Editing an antibody Fv against a YciI family protein

The target is a YciI family protein from Brucellaceae: MIAFRFAVSDPRRTRARAQLHDAHKKHIADAPFEVLMSGPAFQEGSDATTAALLIANVATLAELDSFNLTDPYVKSGVYIKTWILEWKNSEILRII

The starting Fv, numbered sequentially along each chain: VH: EVQLVESGGGLIQPGGSLRLSCAASGFTFSDYDMSWVRQAPGKGLEWVSVIYDEGSTYYADSVKGRFTISRDNSKNTLYLQMSSLRAEDTAVYYCARYFKIGADYWGQGTMVTVSS VL: DIQMTQSPFTLSASVGDRVTITCRASQSIFILLNWYQQKPGKAPKLLIYAADDLHSGVPSRFSGSESGTDFTLTISSLQPEDFATYYCQQGVSHEATFGQGTKVEIK

A model of the two together, with the target as the first chain:
């Protein structure tokens, strides 16, 4: 199934985010499932990361939840709140 | 059990100096951001200062240049060095631990009275 | 500078009433808002984290919601222990400013 983790970032923890960046990227690279996309999200006009989205092909939502609970950014509080939902494509989009 | 115990409050004359301490226990102190929040008698909460787990510090404009926040992780202690004290600094001073963006544990406060 | 404006400043209510308190941010803060409860002579307690997450041990009669820059704390059925002052706080800037407070009093 395709699922996503949406994470809200602490905008004040830029130093902690930078210090843990390599550990966070390794955690994504070591995921026990296929990560399709991952990246930061921003409010319009903001230089500070507001959120992050990870999209993955997982067997169950519990698999993504376990991955999320051990994410260095979740454990450290760089991510303050996360949502995990299955995403079902109702429209097939043209890929370029 | 998470505990925060403030001390060092008292009566001081305007222009004086005072150092507040907050003894922390029941958690890994070095992993958490710590803050001072004050409350004047009969008034609301006013954020004073924060020190992040990595050591960076920020202050309210009303105290900037007069107050210094610091921490000693080997003693599990947060400090607030106050100087050039004014009558408007009269308040209960709370020590608070941040859980991410929210202050989830607070001390019971220490009273600072600035009066002649 | 992010300013937090609470309303009302004082609210009189009876046990069992539904109580609504509003906090408005002077600019967008996304969901980065907390609610605290403070009883006379006591330290504040965290009630709600990141707009709508109940802190551990907080009764389910408390809830939070947001619409744009307006944030609402709701107590679905007021209990005797809920007569207190409530504060919002933004978590976006290093200056973690509080609202002025809303005192909930017995009618």
């Amino acid at each position: 199934m395709i699922a996503f983790r949406f994470a809200v970032s602490d905008p004040r923890r830029t130093r902690a985010r930078a210090q843990l960046h390599d550990a966070h990227k390794k955690h994504i690279a070591d995921a026990p499932f296929e990560v399709l996309m991952s990246g930061p999200a921003f409010q319009e006009g903001s230089d500070a990361t507001t959120a992050a989205l990870l999209i993955a092909n997982v067997a169950t939502l519990a698999e993504l939840d376990s991955f999320n609970l051990t994410d260095p950014y979740v454990k450290s509080g760089v991510y303050i709140k996360t949502w995990i939902l299955e995403w079902k494509n109702s429209e097939i989009l043209r890929i370029i | 059990e998470v505990q925060l115990v403030e001390s060092g409050g008292g009566l001081i004359q305007p222009g004086g100096s005072l150092r507040l301490s907050c003894a922390a226990s029941g958690f890994t102190f070095s992993d958490y951001d710590m803050s001072w929040v004050r409350q004047a008698p009969g008034k609301g909460l006013e954020w004073v200062s924060v020190i992040y787990d990595e050591g960076s510090t920020y202050y309210a404009d009303s105290v900037k240049g007069r107050f210094t926040i610091s921490r000693d992780n080997s003693k599990n202690t947060l400090y607030l060095q106050m100087s050039s004290l004014r009558a408007e600094d009269t308040a209960v001073y709370y020590c608070a631990r941040y859980f991410k963006i929210g202050a989830d544990y607070w001390g019971q406060g220490t009273m600072v009275t600035v009066s002649s | 500078d992010i300013q937090m404006t609470q309303s009302p400043f004082t609210l009189s209510a009876s046990v069992g009433d539904r109580v609504t308190i509003t906090c408005r941010a002077s600019q967008s803060i996304f969901i980065l808002l907390n609610w605290y409860q403070q009883k006379p002579g006591k330290a504040p307690k965290l009630l709600i984290y990141a707009a709508d997450d109940l802190h551990s041990g907080v009764p389910s009669r408390f809830s939070g919601s947001e619409s744009g820059t307006d944030f609402t704390l709701t107590i679905s059925s007021l209990q005797p222990e809920d007569f207190a002052t409530y504060y919002c706080q933004q978590g976006v800037s290093h200056e973690a400013t509080f609202g002025q407070g809303t005192k909930v009093e017995i009618k």

All structures and outcomes here come from computation, and none was measured in an experiment.

Trial 1. Q: VH Asp53 forms a salt bridge with target Arg13, and VL Ile31 rests against target Val8. What does VH D53I + VL I31F do?

A: It is predicted to impair binding severely, and the starting design remains the parent. No reliable binding pose emerges. Losing a charge pair or crowding Val8 could each be responsible.

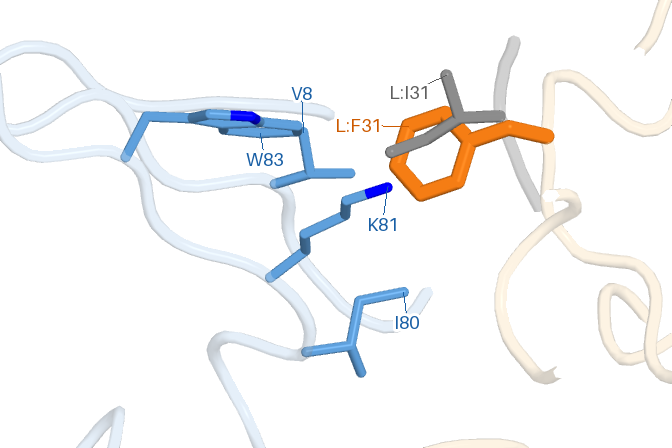
VL I31F, with the old side chain gray, the new one orange, and target Val8, Ile80, Lys81 and Trp83 blue. These views use one predicted model apiece and draw its polar contacts as dashes; some don't hold up in repeat predictions, and the text doesn't count them.

Trial 2. Q: VH Lys100 lies against target Ile80 and hydrogen-bonds to its backbone, while VL Phe30 contacts target Val8 and Thr50. How does VH K100M + VL F30L fare?

A: Predicted binding is greatly impaired, and the edits are dropped. The Fv cannot be placed with confidence. Methionine lacks lysine's hydrogen-bonding amine and leucine offers less surface than phenylalanine, so either may matter.

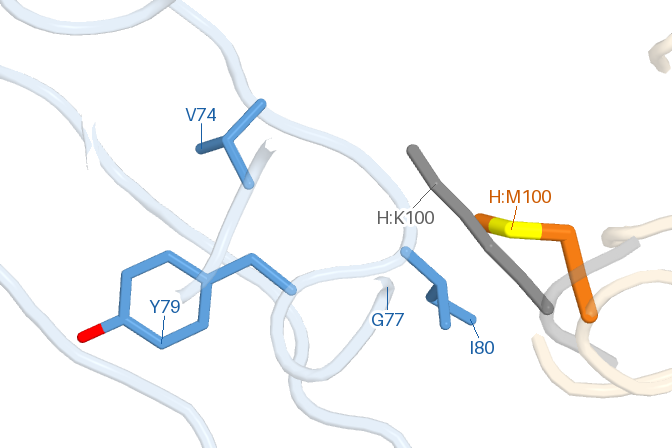
VH K100M with target Val74, Gly77, Tyr79 and Ile80.

Trial 3. Q: VH Asp33 also pairs with target Arg13, and VL Ile31 touches target Val8. What follows from VH D33W + VL I31F?

A: The pair is predicted to impair binding sharply and is not kept. The pose is uncertain. Tryptophan removes a charge partner for Arg13, but I31F is shared with trial 1 and could contribute to both results.

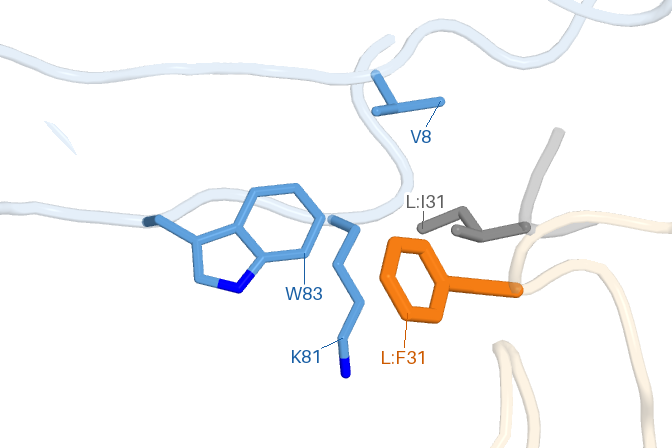
VL I31F with target Val8, Lys81 and Trp83.

Trial 4. Q: VL Asp53 sits against target Lys81 in a salt bridge, and VL Ser93 grazes target Arg12. What about VL D53R + S93N?

A: A large impairment of binding is predicted, so the parent stands. There is no dependable structure, but a likely cause is the charge reversal, which would turn attraction to Lys81 into repulsion.

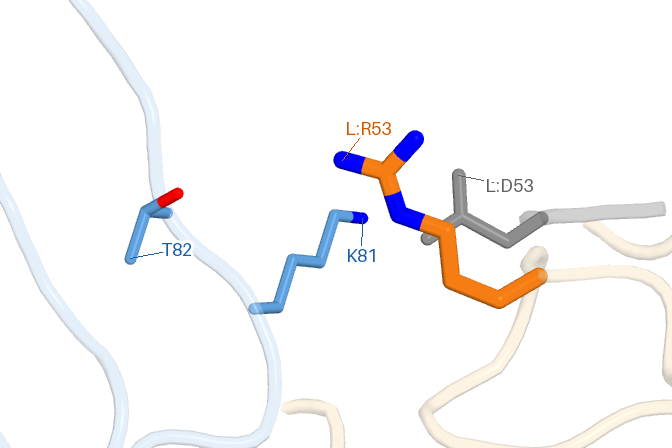
VL D53R with target Lys81 and Thr82.

Trial 5. Q: In CDR-L3, the backbone of VL Gly91 hydrogen-bonds to target Arg12, which VL Ser93 only brushes. What does VL G91S + S93A do?

A: Predicted binding is about the same, and the parent stays. Ser91 keeps the backbone bond and Ala93 remains marginal, suggesting that small side chains fit here without adding much.

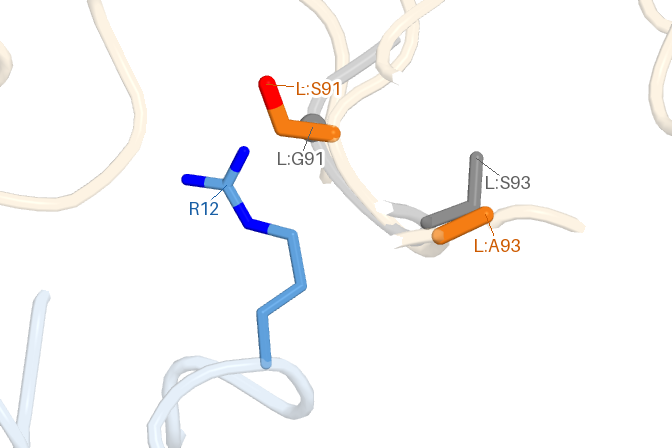
VL G91S + S93A with target Arg12.

Trial 6. Q: VH Glu54 lies along target Arg15 in a salt bridge, and VL Gly91 bonds to target Arg12. How does VH E54D + VL G91F compare?

A: It is predicted to impair binding and is set aside. The shorter Asp54 still touches Arg15 but loses the salt bridge, while Phe91 contacts Arg12 without the backbone bond. Either loss could explain the result.

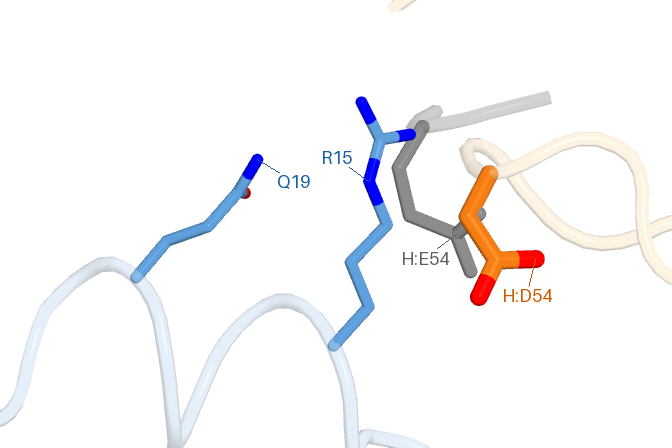
VH E54D with target Arg15 and Gln19.

Trial 7. Q: VL Val92 makes only glancing contact with target Pro11 and Arg12. What happens with VL V92S?

A: Little change in binding is predicted, and the parent is retained. Serine makes the same faint contacts, so valine's hydrophobic surface probably contributes little.

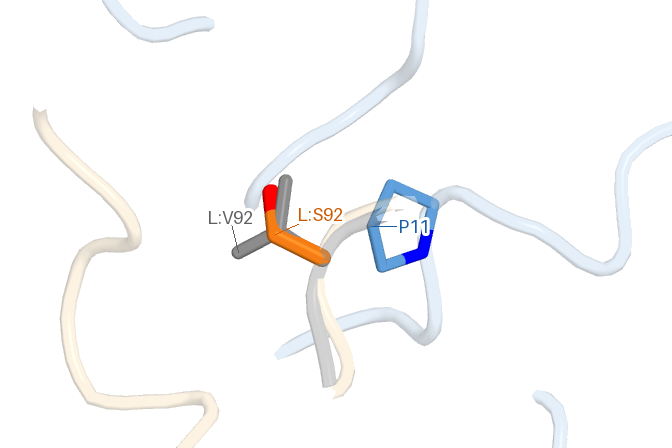
VL V92S with target Pro11.

Trial 8. Q: VL Gly91 meets target Arg12 through a backbone hydrogen bond. What does VL G91K do alone?

A: This edit is predicted to impair binding and is discarded. No trustworthy pose results, though a long, positive side chain could plausibly crowd or repel Arg12.

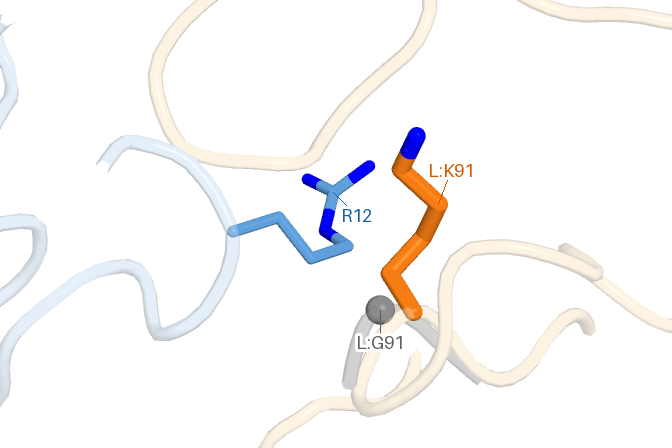
VL G91K with target Arg12.

Trial 9. Q: VH Asp53 pairs with target Arg13, and VL Leu32 rests on target Pro11 and Ile80. What comes of VH D53N + VL L32Y?

A: Together they are predicted to improve binding, and the variant becomes the parent. Tyr32 keeps leucine's contacts, reaches target Val8 and hydrogen-bonds to the backbone of target Ser9. Asn53 gives up the salt bridge and only skims target Arg13 and Ala16. Elsewhere, VH Tyr52 gains contact with Arg13, and VL Ser28 loses its hydrogen bond to target Gln43. Tyr32 seems the likelier source of the gain, but neither edit is tested alone.

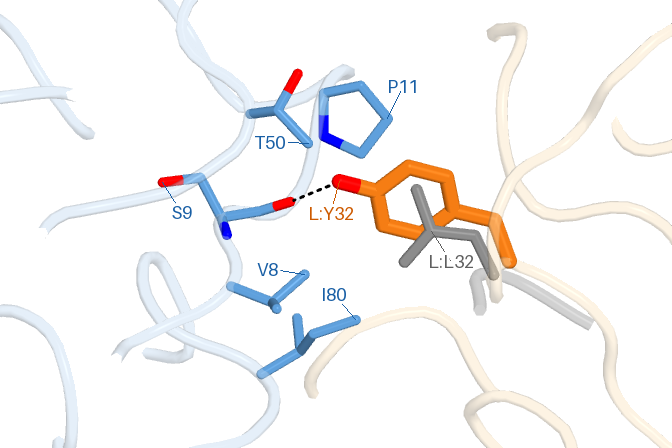
VL L32Y with target Val8, Ser9, Pro11, Thr50 and Ile80.

Trial 10. Q: VH Ser56, in CDR-H2, sits against target Arg15. What is the effect of VH S56R?

A: Binding is predicted to improve, and the edit joins the parent. Arg56 lies against Arg15 and hydrogen-bonds to the backbone of target Arg12. The backbone of VL Ser93 also gains a bond to Arg12, while VH Tyr52 loses its contact with target Arg13. The new bonds apparently outweigh the cost of bringing two positive charges close together.

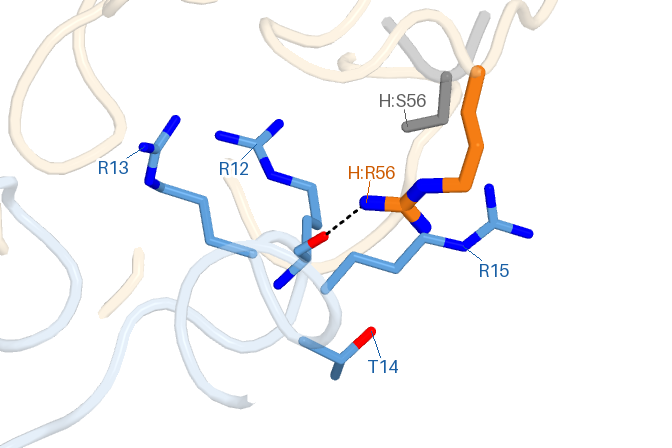
VH S56R with target Arg12, Arg13, Thr14 and Arg15.

Trial 11. Q: VH Asp33 presses against target Arg13 in a salt bridge, and VL Gly91 still bonds to target Arg12. Where does VH D33S + VL G91R lead?

A: The edits are predicted to impair binding greatly, leaving the parent unchanged. No convincing pose is found. Removing an acid beside one target arginine and adding a bulky base beside another could both be costly.

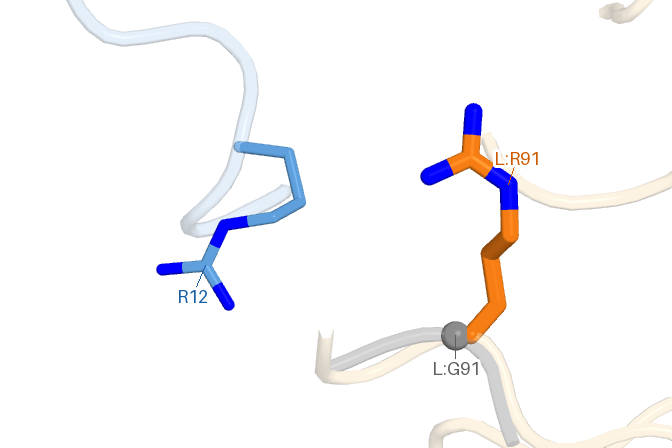
VL G91R with target Arg12.

Trial 12. Q: VH Ile101, in CDR-H3, touches target Asp10 and Ile80 and bonds through its backbone to target Arg12, which VL Ala96 scarcely reaches. How does VH I101N + VL A96G fare?

A: It is predicted to improve binding, and both edits are carried forward. Asn101 keeps those contacts and adds a hydrogen bond to Asp10. Gly96 stays peripheral, and VL His94 loses its contact with Arg12. An amide probably suits the neighbouring carboxylate better than a hydrocarbon does, although A96G may also contribute.

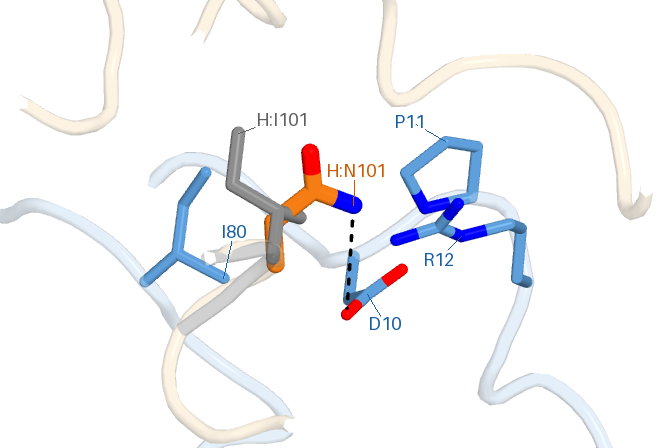
VH I101N with target Asp10, Pro11, Arg12 and Ile80.

Trial 13. Q: VL Val92 remains at the fringe of target Pro11 and Arg12. What does VL V92L do?

A: Predicted binding is essentially unchanged, so valine stays. Leu92 settles against Pro11 and VH Phe99 gains contact with target Lys75. The contacts do not explain why no benefit follows.

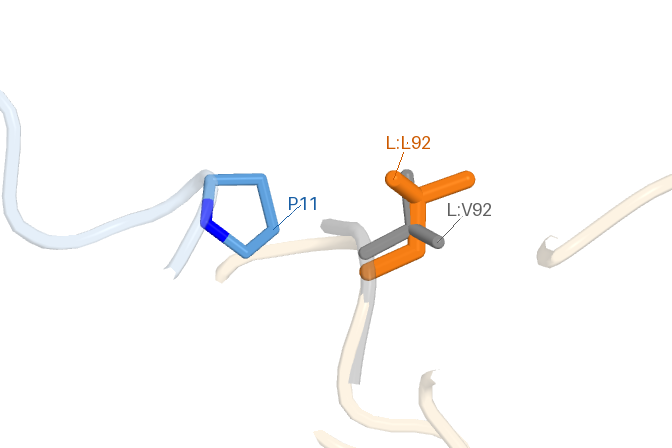
VL V92L with target Pro11.

Trial 14. Q: VL Ile31 now touches target Val8 and Lys81, and VL Gly91 keeps its bond to target Arg12. What about VL I31D + G91L?

A: Severely impaired binding is predicted, and the parent holds. The pose is too uncertain to assign contacts. Aspartate may sit poorly against hydrophobic Val8 despite the nearby lysine, and leucine may be too large for position 91.

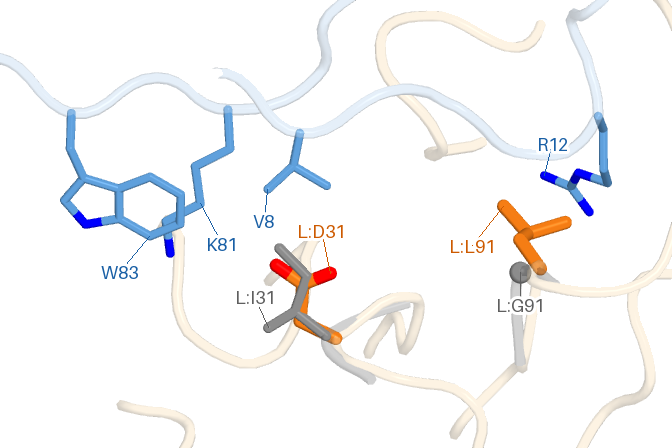
VL I31D + G91L laid onto the parent's pose, with target Val8, Arg12, Lys81 and Trp83.

Trial 15. Q: With VL Ile31 against target Val8 and Lys81, what does VL I31L do?

A: Binding is predicted to stay much the same, and the edit is not kept. Leu31 retains the Val8 contact but not the one with Lys81, suggesting that a medium aliphatic side chain against Val8 is sufficient.

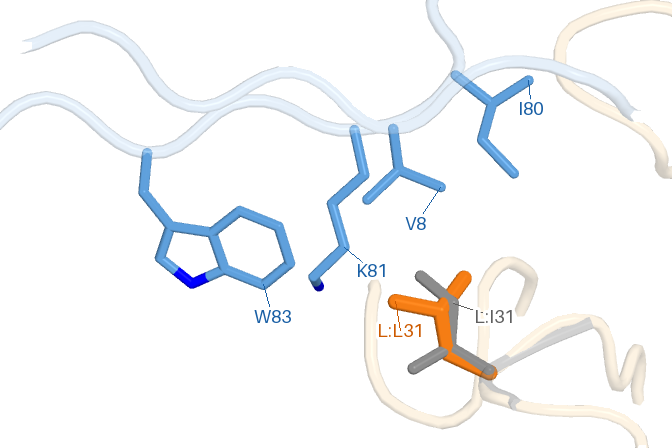
VL I31L with target Val8, Ile80, Lys81 and Trp83.

The best design comes from trial 12 and carries VH D53N + S56R + I101N and VL L32Y + A96G. Together these edits are predicted to improve binding greatly over the start, with a confidently modelled interface.

Its sequence: VH: EVQLVESGGGLIQPGGSLRLSCAASGFTFSDYDMSWVRQAPGKGLEWVSVIYNEGRTYYADSVKGRFTISRDNSKNTLYLQMSSLRAEDTAVYYCARYFKNGADYWGQGTMVTVSS VL: DIQMTQSPFTLSASVGDRVTITCRASQSIFIYLNWYQQKPGKAPKLLIYAADDLHSGVPSRFSGSESGTDFTLTISSLQPEDFATYYCQQGVSHEGTFGQGTKVEIK

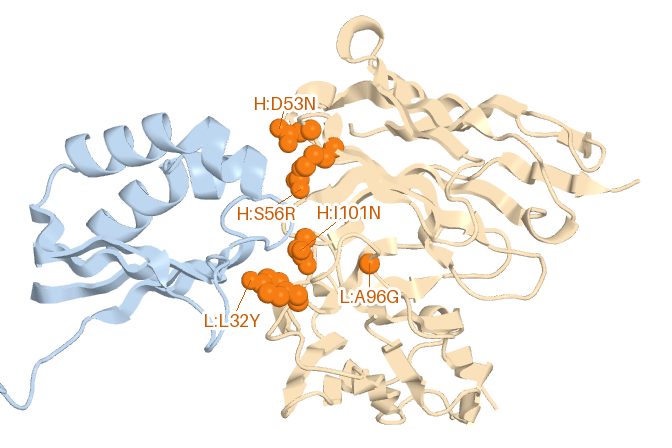
The final complex, with the target pale blue, the binder pale orange and the side chains that differ from the start as orange spheres.

What does this target want from a binder? The predictions favor hydrogen-bond partners along target Ser9 to Arg12: tyrosine at VL 32, asparagine at VH 101, arginine at VH 56, and the backbones of VL 91 and 93. Of the three new side chains, only the arginine is tested alone. The favored design also covers target Val8, Pro11 and Ile80 with aromatic or aliphatic residues at VL 30 to 32, while VH Lys100 lies against Ile80.

Around that centre, the predictions favor keeping acids opposite the target's bases: VH Asp33 for Arg13, VH Glu54 for Arg15, and VL Asp52 and Asp53 for Lys81. The salt bridge from VH 53 can be spared, at least alongside VL L32Y.

They also favor glycine or serine at VL 91, since every variant with a larger residue there fares worse. On evidence from paired edits only, they argue against replacing VH Asp33, shortening VH Glu54, reversing the charge at VL 53, putting phenylalanine or aspartate at VL 31, and making VH K100M + VL F30L.